# Fitting a nanobody to an ArpU family regulator

A tyrosine marks this binding site. It projects from a helix of the target, with a ring to pack against and a hydroxyl for hydrogen bonding, and two loops of the starting nanobody meet around it. The target is an ArpU family transcriptional regulator from Weissella, or possibly one domain of it.

Target sequence: MRLQGGDAVGFLYTKELDEVATRAKVREFFEDDFPRLQQQAHIDYVSIKSPVISGMPGGGHYGNATDDKYSMHTQAKMYLAAINEAFEGLRQPYRHFMELRYYKQLTWEQISDRTPYSERQGQNIINEAFIMFAFAFADTLELRVFK

Starting nanobody: QVQLQESGGGLVQAGGSLRLSCAASERTRSRATMGWFRQGPGKEREFAAAINWLAGITYYADSVKGRFTISRDNDKNTVYLQMNSLKPDDTAVYYCAATSPLFVRDLDNPDKVDYWGQGTQVTVSS

A model of the two together, with the target as the first chain:
Amino acid sequence: MRLQGGDAVGFLYTKELDEVATRAKVREFFEDDFPRLQQQAHIDYVSIKSPVISGMPGGGHYGNATDDKYSMHTQAKMYLAAINEAFEGLRQPYRHFMELRYYKQLTWEQISDRTPYSERQGQNIINEAFIMFAFAFADTLELRVFK
Amino acid sequence: QVQLQESGGGLVQAGGSLRLSCAASERTRSRATMGWFRQGPGKEREFAAAINWLAGITYYADSVKGRFTISRDNDKNTVYLQMNSLKPDDTAVYYCAATSPLFVRDLDNPDKVDYWGQGTQVTVSS
């Protein structure tokens, strides 16, 4: 259990961050959820706006597959915008490395070829960026894990 | 730690209305989706309605569409279920649920729920 420089078990006001578990949860989010969000946001808008849904406002009263695609598309865009805002709050080099790894989908070797950092150094930068991202993104989705 | 507190259940005549509330015990937009499940006598717990915190987009089971409305108040970490035109078949224990799935449609399986409320009884008399 750790708070801003010193803690005891049973601290009444805050919980200590589990950094290992937090990194794992952020990694899982970027490896599993983020690609799904990108896929749903890039679905062809023409197929979503077919005659079945073209006259209907967005909302949760729909049950058919076309309506579900529209709803998922809108949710994905909202989450991606929030992810982008959290990235804008990351200072360098953390933002740059997260963009290379997850937006550009570079391998560790490719990142090390394009930066003055080794693969191991890049991995360490990303690991710290996961913690920073979890805090920056907490108002949208809680990825922080507390002991 | 998220704790969920339901209120608003009770006895009502068919055709009547009730409003359920679910307040989280701590601030948490950390749960991407909240919703309501219900369990009638001798039945399995089934999905009723869900809402996404970020987008405000809702999703309903076919059995409650047009009669139930889910809404949220982000500042109070509270979700509401307005139940109109109630039928005896709506008699159930209603459970508030909070979950990690990012899409409201993904909240159709109780196994994906991270936190459950204690439940509130709704009884609709004929």
């Amino acid at each position: 259990m750790r708070l801003q420089g010193g803690d005891a078990v049973g601290f009444l006001y805050t919980k200590e961050l589990d950094e290992v578990a937090t990194r794992a949860k952020v990694r899982e989010f970027f490896e599993d959820d983020f690609p799904r969000l990108q896929q749903q946001a890039h679905i062809d808008y023409v197929s979503i706006k077919s005659p079945v849904i073209s006259g209907m406002p967005g909302g949760g009263h729909y049950g058919n597959a076309t309506d579900d695609k529209y709803s998922m598309h809108t949710q994905a865009k909202m989450y991606l915008a929030a992810i982008n805002e959290a990235f804008e709050g990351l200072r360098q080099p953390y933002r740059h490395f997260m963009e290379l790894r997850y937006y550009k989908q570079l391998t560790w070797e490719q990142i090390s070829d394009r930066t003055p950092y080794s693969e191991r150094q890049g991995q360490n930068i990303i690991n710290e960026a996961f913690i920073m991202f979890a805090f920056a993104f907490a108002d949208t989705l809680e990825l922080r894990v507390f002991k | 730690q998220v704790q969920l507190q339901e209120s608003g259940g009770g006895l009502v005549q068919a055709g009547g209305s009730l409003r359920l509330s679910c307040a989280a015990s701590e601030r948490t937009r950390s749960r991407a989706t909240m919703g309501w499940f219900r369990q009638g006598p001798g039945k399995e717990r089934e999905f009723a309605a869900a809402i996404n915190w970020l987008a405000g987009i809702t999703y309903y089971a076919d059995s409650v569409k047009g009669r139930f409305t889910i809404s949220r108040d982000n500042d109070k970490n509270t979700v509401y279920l307005q139940m109109n035109s109630l039928k005896p078949d709506d008699t159930a224990v209603y459970y508030c649920a909070a979950t990690s799935p990012l899409f409201v449609r993904d909240l159709d399986n109780p196994d994906k729920v991270d936190y459950w409320g204690q439940g509130t009884q709704v009884t609709v008399s004929s």

All structures and effects here come from comparing computed models, and none is measured. Numbering runs sequentially along each chain and follows no antibody scheme.

The tyrosine is target Y79. The binder's CDR2 lies against it and the neighbouring Q75 and M78, while CDR3 reaches across to target D33, R36 and L37. Each mutant is built on and compared with the baseline, the best design so far.

## Y59R

Binder Y59, in CDR2, only grazes target D68. With arginine here, the mutant is a better predicted binder and becomes the baseline. R59 makes no consistent contact, so the contacts do not explain the gain, although a positive charge near acidic D68 may help.

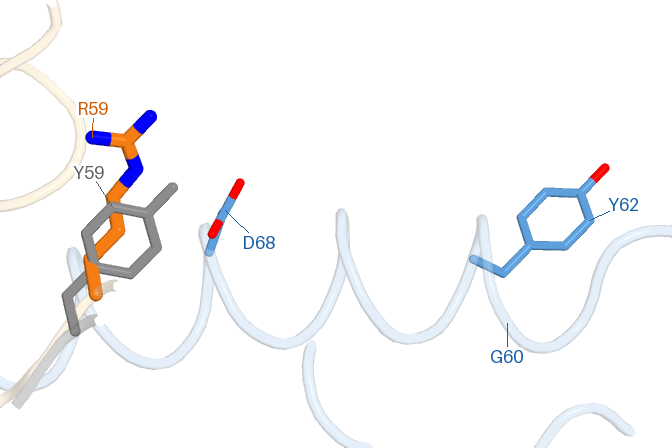
Y59R near target G60, Y62 and D68, with the old side chain in gray, the new one in orange and target residues in blue. Here and below, any dashes link polar atoms that lie close in one sampled model; the text counts only contacts that most of the models share.

## F103V

In CDR3, binder F103 nestles among target R36, L37, Q40, M72, Q75 and A76. Valine is predicted to impair binding severely, and the mutant has no reliable placement on the target. Valine is hydrophobic too, but probably too short to fill the space between these helices.

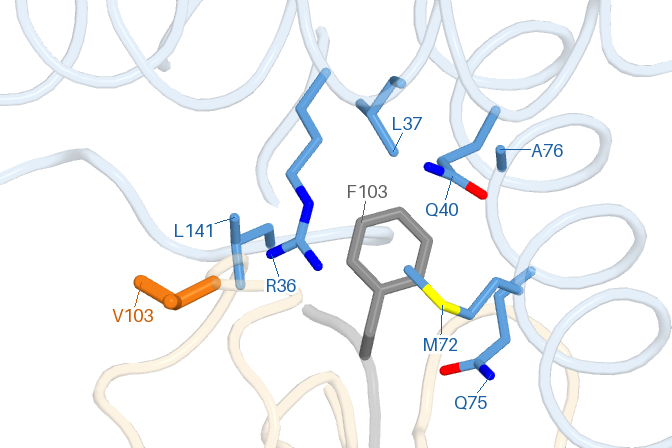
F103V, overlaid on the baseline pose, with target R36, L37, Q40, M72, Q75, A76 and L141.

## N52L, F103W and D106P

Binder N52, in CDR2, rests on target Q75 and hydrogen-bonds to Y79. F103 occupies its hydrophobic pocket, and D106, also in CDR3, forms a salt bridge with target R36.

The triple mutant ranks far lower, and its position on the target is uncertain. Leucine cannot make the hydrogen bond, tryptophan may crowd the pocket, and proline removes a charge while constraining the backbone. Any of these could be responsible.

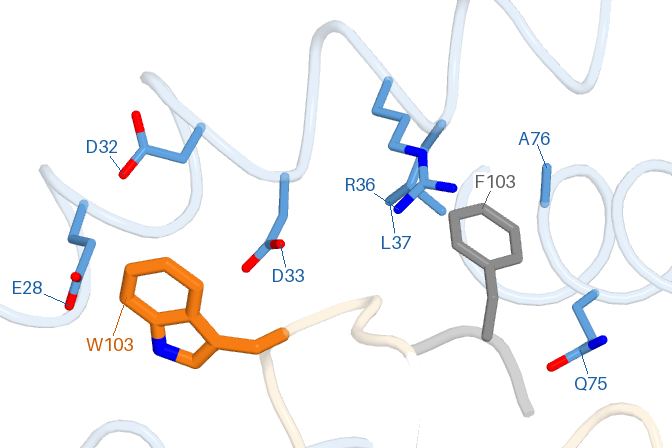
F103W, overlaid on the baseline pose, with target E28, D32, D33, R36, L37, Q75 and A76.

## L102N

Binder L102, in CDR3, lies against target D33, L37 and Y79. Asparagine makes it a much poorer predicted binder, with no dependable model of the complex. The two side chains are similar in size, which suggests that the trouble is putting a polar amide against a leucine and an aromatic ring.

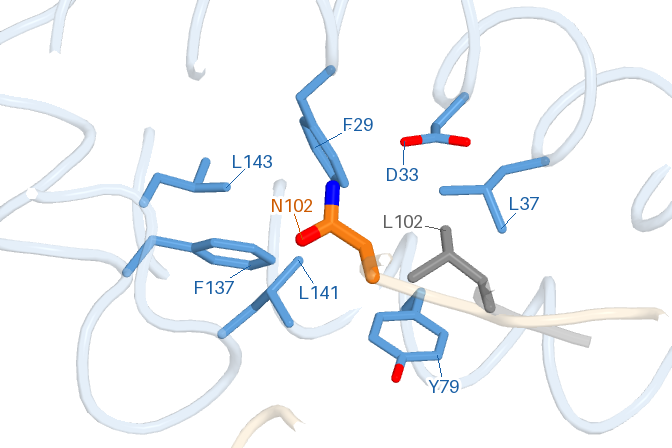
L102N, overlaid on the baseline pose, with target F29, D33, L37, Y79, F137, L141 and L143.

## N52Q

This mutation lengthens binder N52, which touches target Q75 and hydrogen-bonds to Y79, by one methylene. The mutant is predicted to bind far more weakly and finds no convincing pose. Since the amide is retained, the likely issue is geometry: hydrogen bonds need the right distance and angle, and there may be no room for a longer chain.

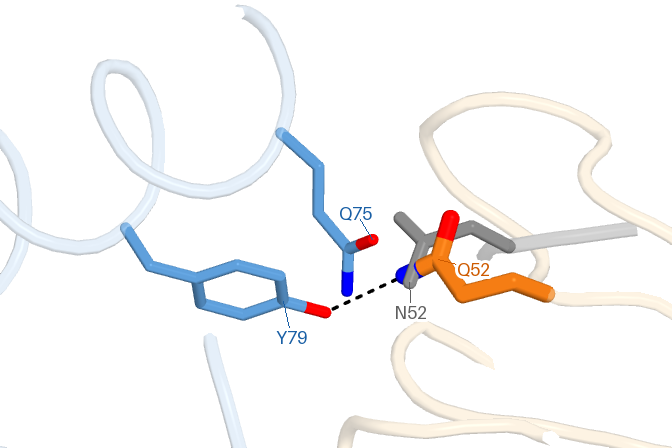
N52Q beside target Q75 and Y79.

## R105N

In the baseline, CDR3 residue R105 leans on target D68 and M72, with its positive charge close to that of target R36. Asparagine is predicted to improve binding, and the mutation is carried forward.

N105 keeps the M72 contact and hydrogen-bonds to target D68, S71 and Q75, while the backbone of binder L102 gains a hydrogen bond to Y79. A compact, neutral amide plausibly relieves the repulsion while still suiting the polar groups nearby.

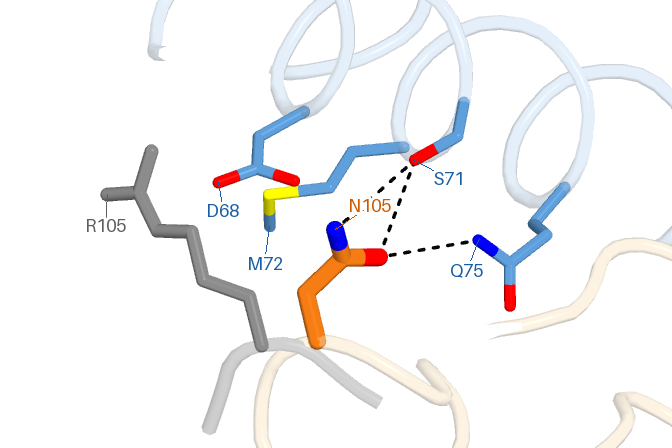
R105N with target D68, S71, M72 and Q75.

## A55I, F103Y and N105S

Binder A55, in CDR2, touches target Q75 and M78. F103 sits in its pocket, and N105 contacts target M72 and bonds to D68, S71 and Q75.

Together, the mutations are predicted to be very harmful, and no trustworthy pose emerges. Tyrosine may bring an unwelcome hydroxyl into the pocket, serine may fall short of asparagine's partners, and isoleucine adds bulk. This mutant cannot separate those effects.

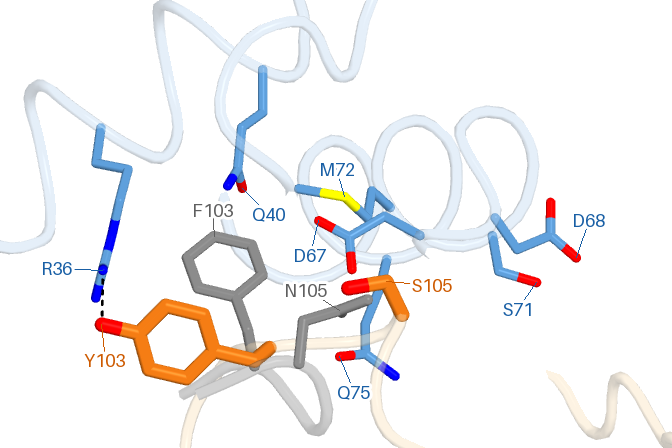
F103Y and N105S with target R36, Q40, D67, D68, S71, M72 and Q75.

## L54G, A55I and P101G

In CDR2, binder L54 covers target M78, Y79 and T140, and A55 touches Q75 and M78. P101, in CDR3, has no regular partner on the target.

This mutant is predicted to bind much more tightly and takes over as the baseline. The nanobody shifts: G54 just brushes target D139 and T140, I55 lies across Q75, M78 and Y79, and G101 remains out of contact. Binder R29, in CDR1, gains a salt bridge to target D33 and packs against L141, and binder I57 reaches M78. In exchange, binder N52, I57 and F103 lose their contacts with target Q75, T74 and R36, respectively.

Moving bulk from position 54 to 55, with glycines loosening both loops, may let the binder settle more closely, but no single mutation can be credited. A55I is evidently acceptable in this setting, despite appearing in the previous mutant.

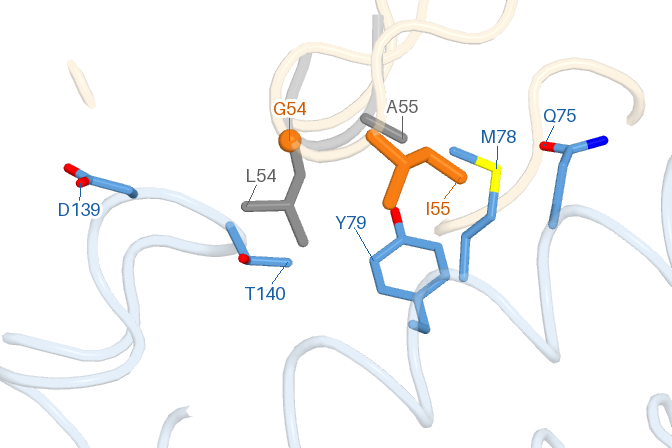
A55I and L54G with target Q75, M78, Y79, D139 and T140, the old binder overlaid on the new pose.

## G54D

Binder G54 makes only glancing contact with target D139 and T140. With aspartate in its place, the design ranks far lower. D54 presses on T140, and binder R29 loses its hold on target D33 and L141. A carboxylate near target D139 and E142 is probably repelled, and any side chain here may disturb the shifted pose.

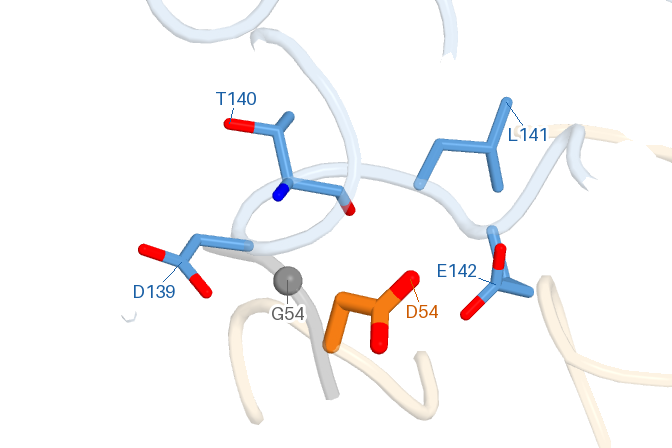
G54D near target D139, T140, L141 and E142.

## L102I, V104Y and N105W

These mutations all fall in CDR3. Binder L102 contacts target D33, L37, Y79 and L141, and its backbone bonds to Y79. The V104 backbone bonds to target Q75, as does N105, which also touches M72.

The result is a much poorer predicted binder, in an altered pose. I102 keeps the same packing partners, but its backbone bond moves to Q75. Y104 lies on target S71 and Q75 and bonds to S71, while W105 keeps only M72. Binder N52 gains packing on Y79, and F103 regains R36 but leaves Q75 and A76. The added bulk may lever F103 out of place, though the blame cannot be assigned to one mutation.

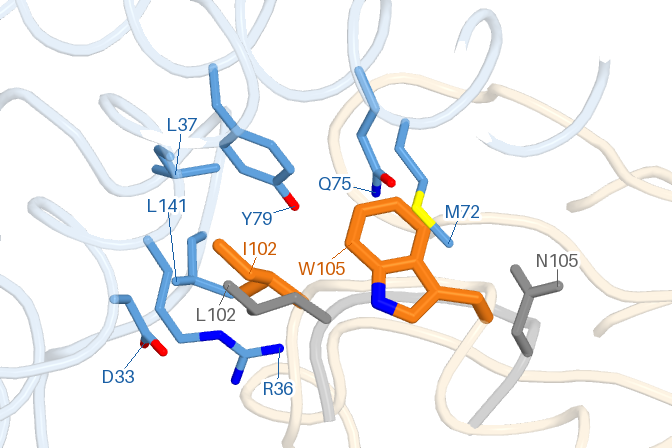
L102I and N105W with target D33, R36, L37, M72, Q75, Y79 and L141.

## F103H

Binder F103 now sits against target L37, M72, Q75 and A76. Histidine is predicted to impair binding, though less drastically than valine did on an earlier baseline. H103 keeps M72, Q75 and A76 and gains packing and a hydrogen bond with target Q40, but loses L37. A flat ring seems to preserve part of the fit, yet the polar bond apparently does not repay the lost hydrophobic contact.

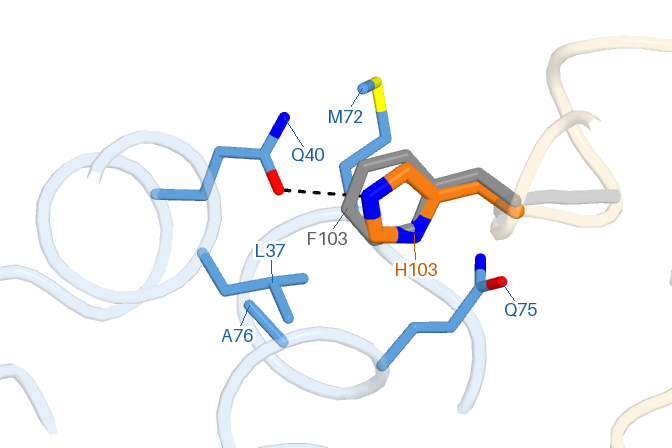
F103H with target L37, Q40, M72, Q75 and A76.

## D114N

Binder D114, late in CDR3, has no lasting contact with the target. Neutralizing it is predicted to be harmless but brings no clear gain, so the baseline stays. N114 makes no steady contact either, which probably explains why the charge matters so little.

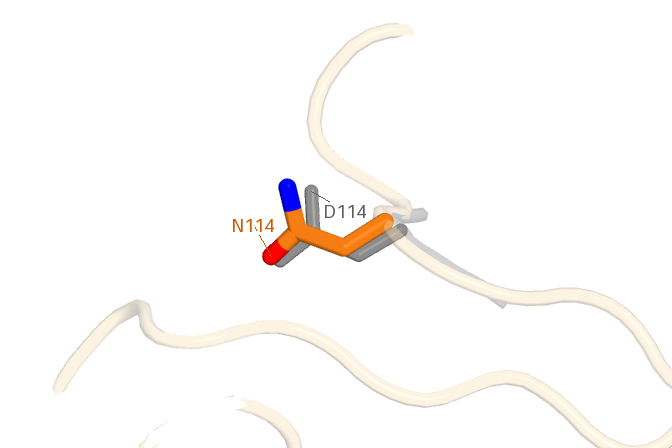
D114N, with no target residue close enough to be drawn.

## L102W

Tryptophan replaces the binder leucine that lies among target D33, L37, Y79 and L141. The mutant is predicted to bind far more weakly. W102 keeps those partners and the backbone bond to Y79, and adds target F29. However, the pose moves, parting binder R29 from target D33 and L141, and binder I57 from Q75. The large ring seems to win its local contact at the expense of the wider fit.

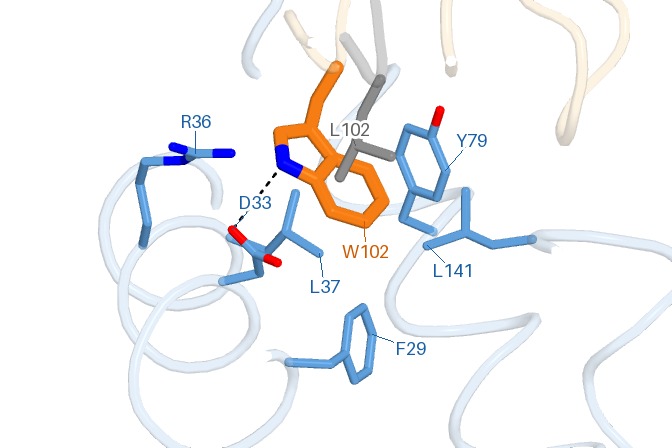
L102W with target F29, D33, R36, L37, Y79 and L141.

## S30D

Binder S30, in CDR1, touched target E142 in the starting design but has no stable partner in the baseline. The aspartate mutant ranks about level and is not kept. D30 also lacks a steady contact. Binder R27 now meets E142 and the R29 backbone bonds to the E142 backbone, but these additions bring no clear predicted benefit.

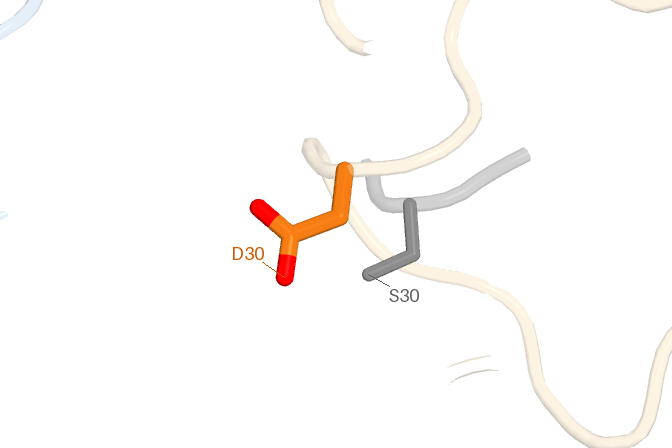
S30D, with no target residue near enough to be shown.

## L102N in the shifted pose

Asparagine is now tried on the current baseline, where binder L102 contacts target L141 as well as D33, L37 and Y79, and bonds to Y79 through its backbone. Again the mutation is predicted to be very harmful, leaving no reliable pose. The same result in both backgrounds supports a need for nonpolar packing here.

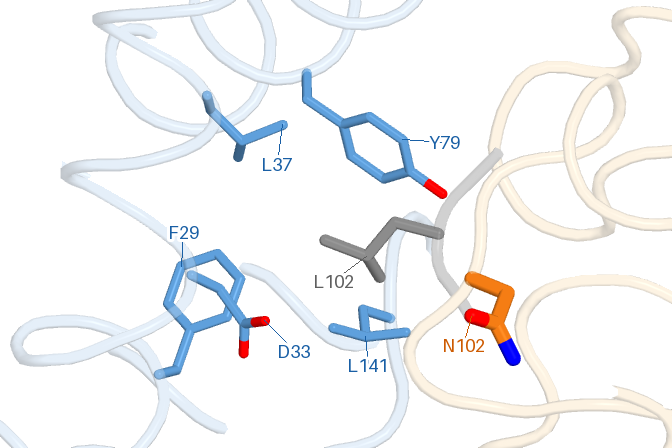
L102N, overlaid on the baseline pose, with target F29, D33, L37, Y79 and L141.

## L102Y

Here tyrosine takes the place of binder L102, between target D33, L37, Y79 and L141. The mutant ranks far lower. Y102 keeps the backbone bond, reaches target F29 and hydrogen-bonds to D33, while binder F103 gains target Q40. The contact with L37, however, is lost. As with tryptophan, a rigid ring appears to fit this recess less well than leucine, despite its extra contacts.

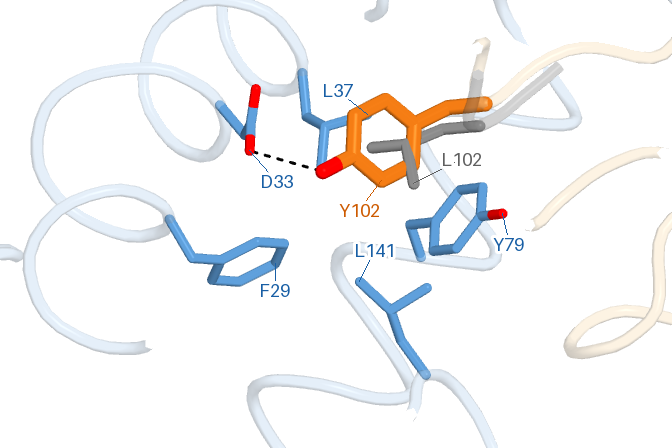
L102Y with target F29, D33, L37, Y79 and L141.

## The resulting design

The best design overall carries L54G, A55I, Y59R, P101G and R105N. It is a far better predicted binder than the starting nanobody, and its interface is modelled with confidence.

Final sequence: QVQLQESGGGLVQAGGSLRLSCAASERTRSRATMGWFRQGPGKEREFAAAINWGIGITRYADSVKGRFTISRDNDKNTVYLQMNSLKPDDTAVYYCAATSGLFVNDLDNPDKVDYWGQGTQVTVSS

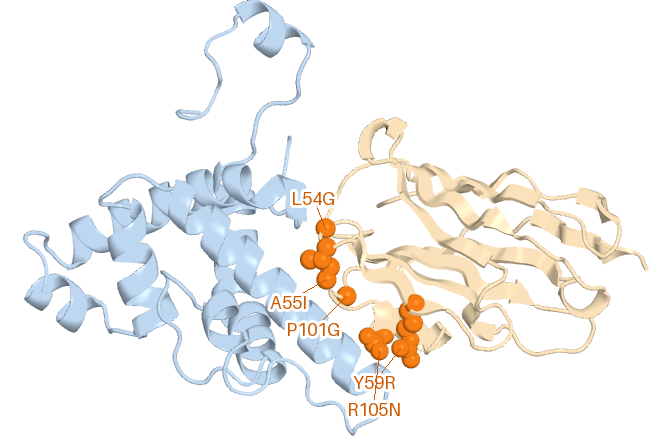
The whole final complex, with the target in pale blue, the binder in pale orange and side chains that differ from the start as orange spheres.

## What this target wants

The predictions favor a closely fitted hydrophobic core in CDR3: leucine at binder position 102, against target L37, Y79 and L141, and phenylalanine at 103, against L37, M72, Q75 and A76. Polar or aromatic replacements at 102, and smaller or more polar ones at 103, are best avoided. Larger rings at 103 also fare badly, though they are tested only alongside other mutations.

Around this core, the models favor short amides, with binder N52 bonding to target Y79 and N105 joining the V104 backbone in bonding to Q75. Lengthening N52 is disfavored, as is arginine at 105, near target R36. Isoleucines at binder 55 and 57 cover target Q75 and M78, and glycines at 54 and 101 are favored as a set with I55. Aspartate at 54, beside the target's acidic residues, should be avoided.

At the rim, the final model pairs binder R29 with target D33, despite the nearby positive R36, and binder R59 with target D68. Charge changes at binder 30 and 114 make little predicted difference. Above all, the predictions favor preserving the fit of the core over collecting extra contacts.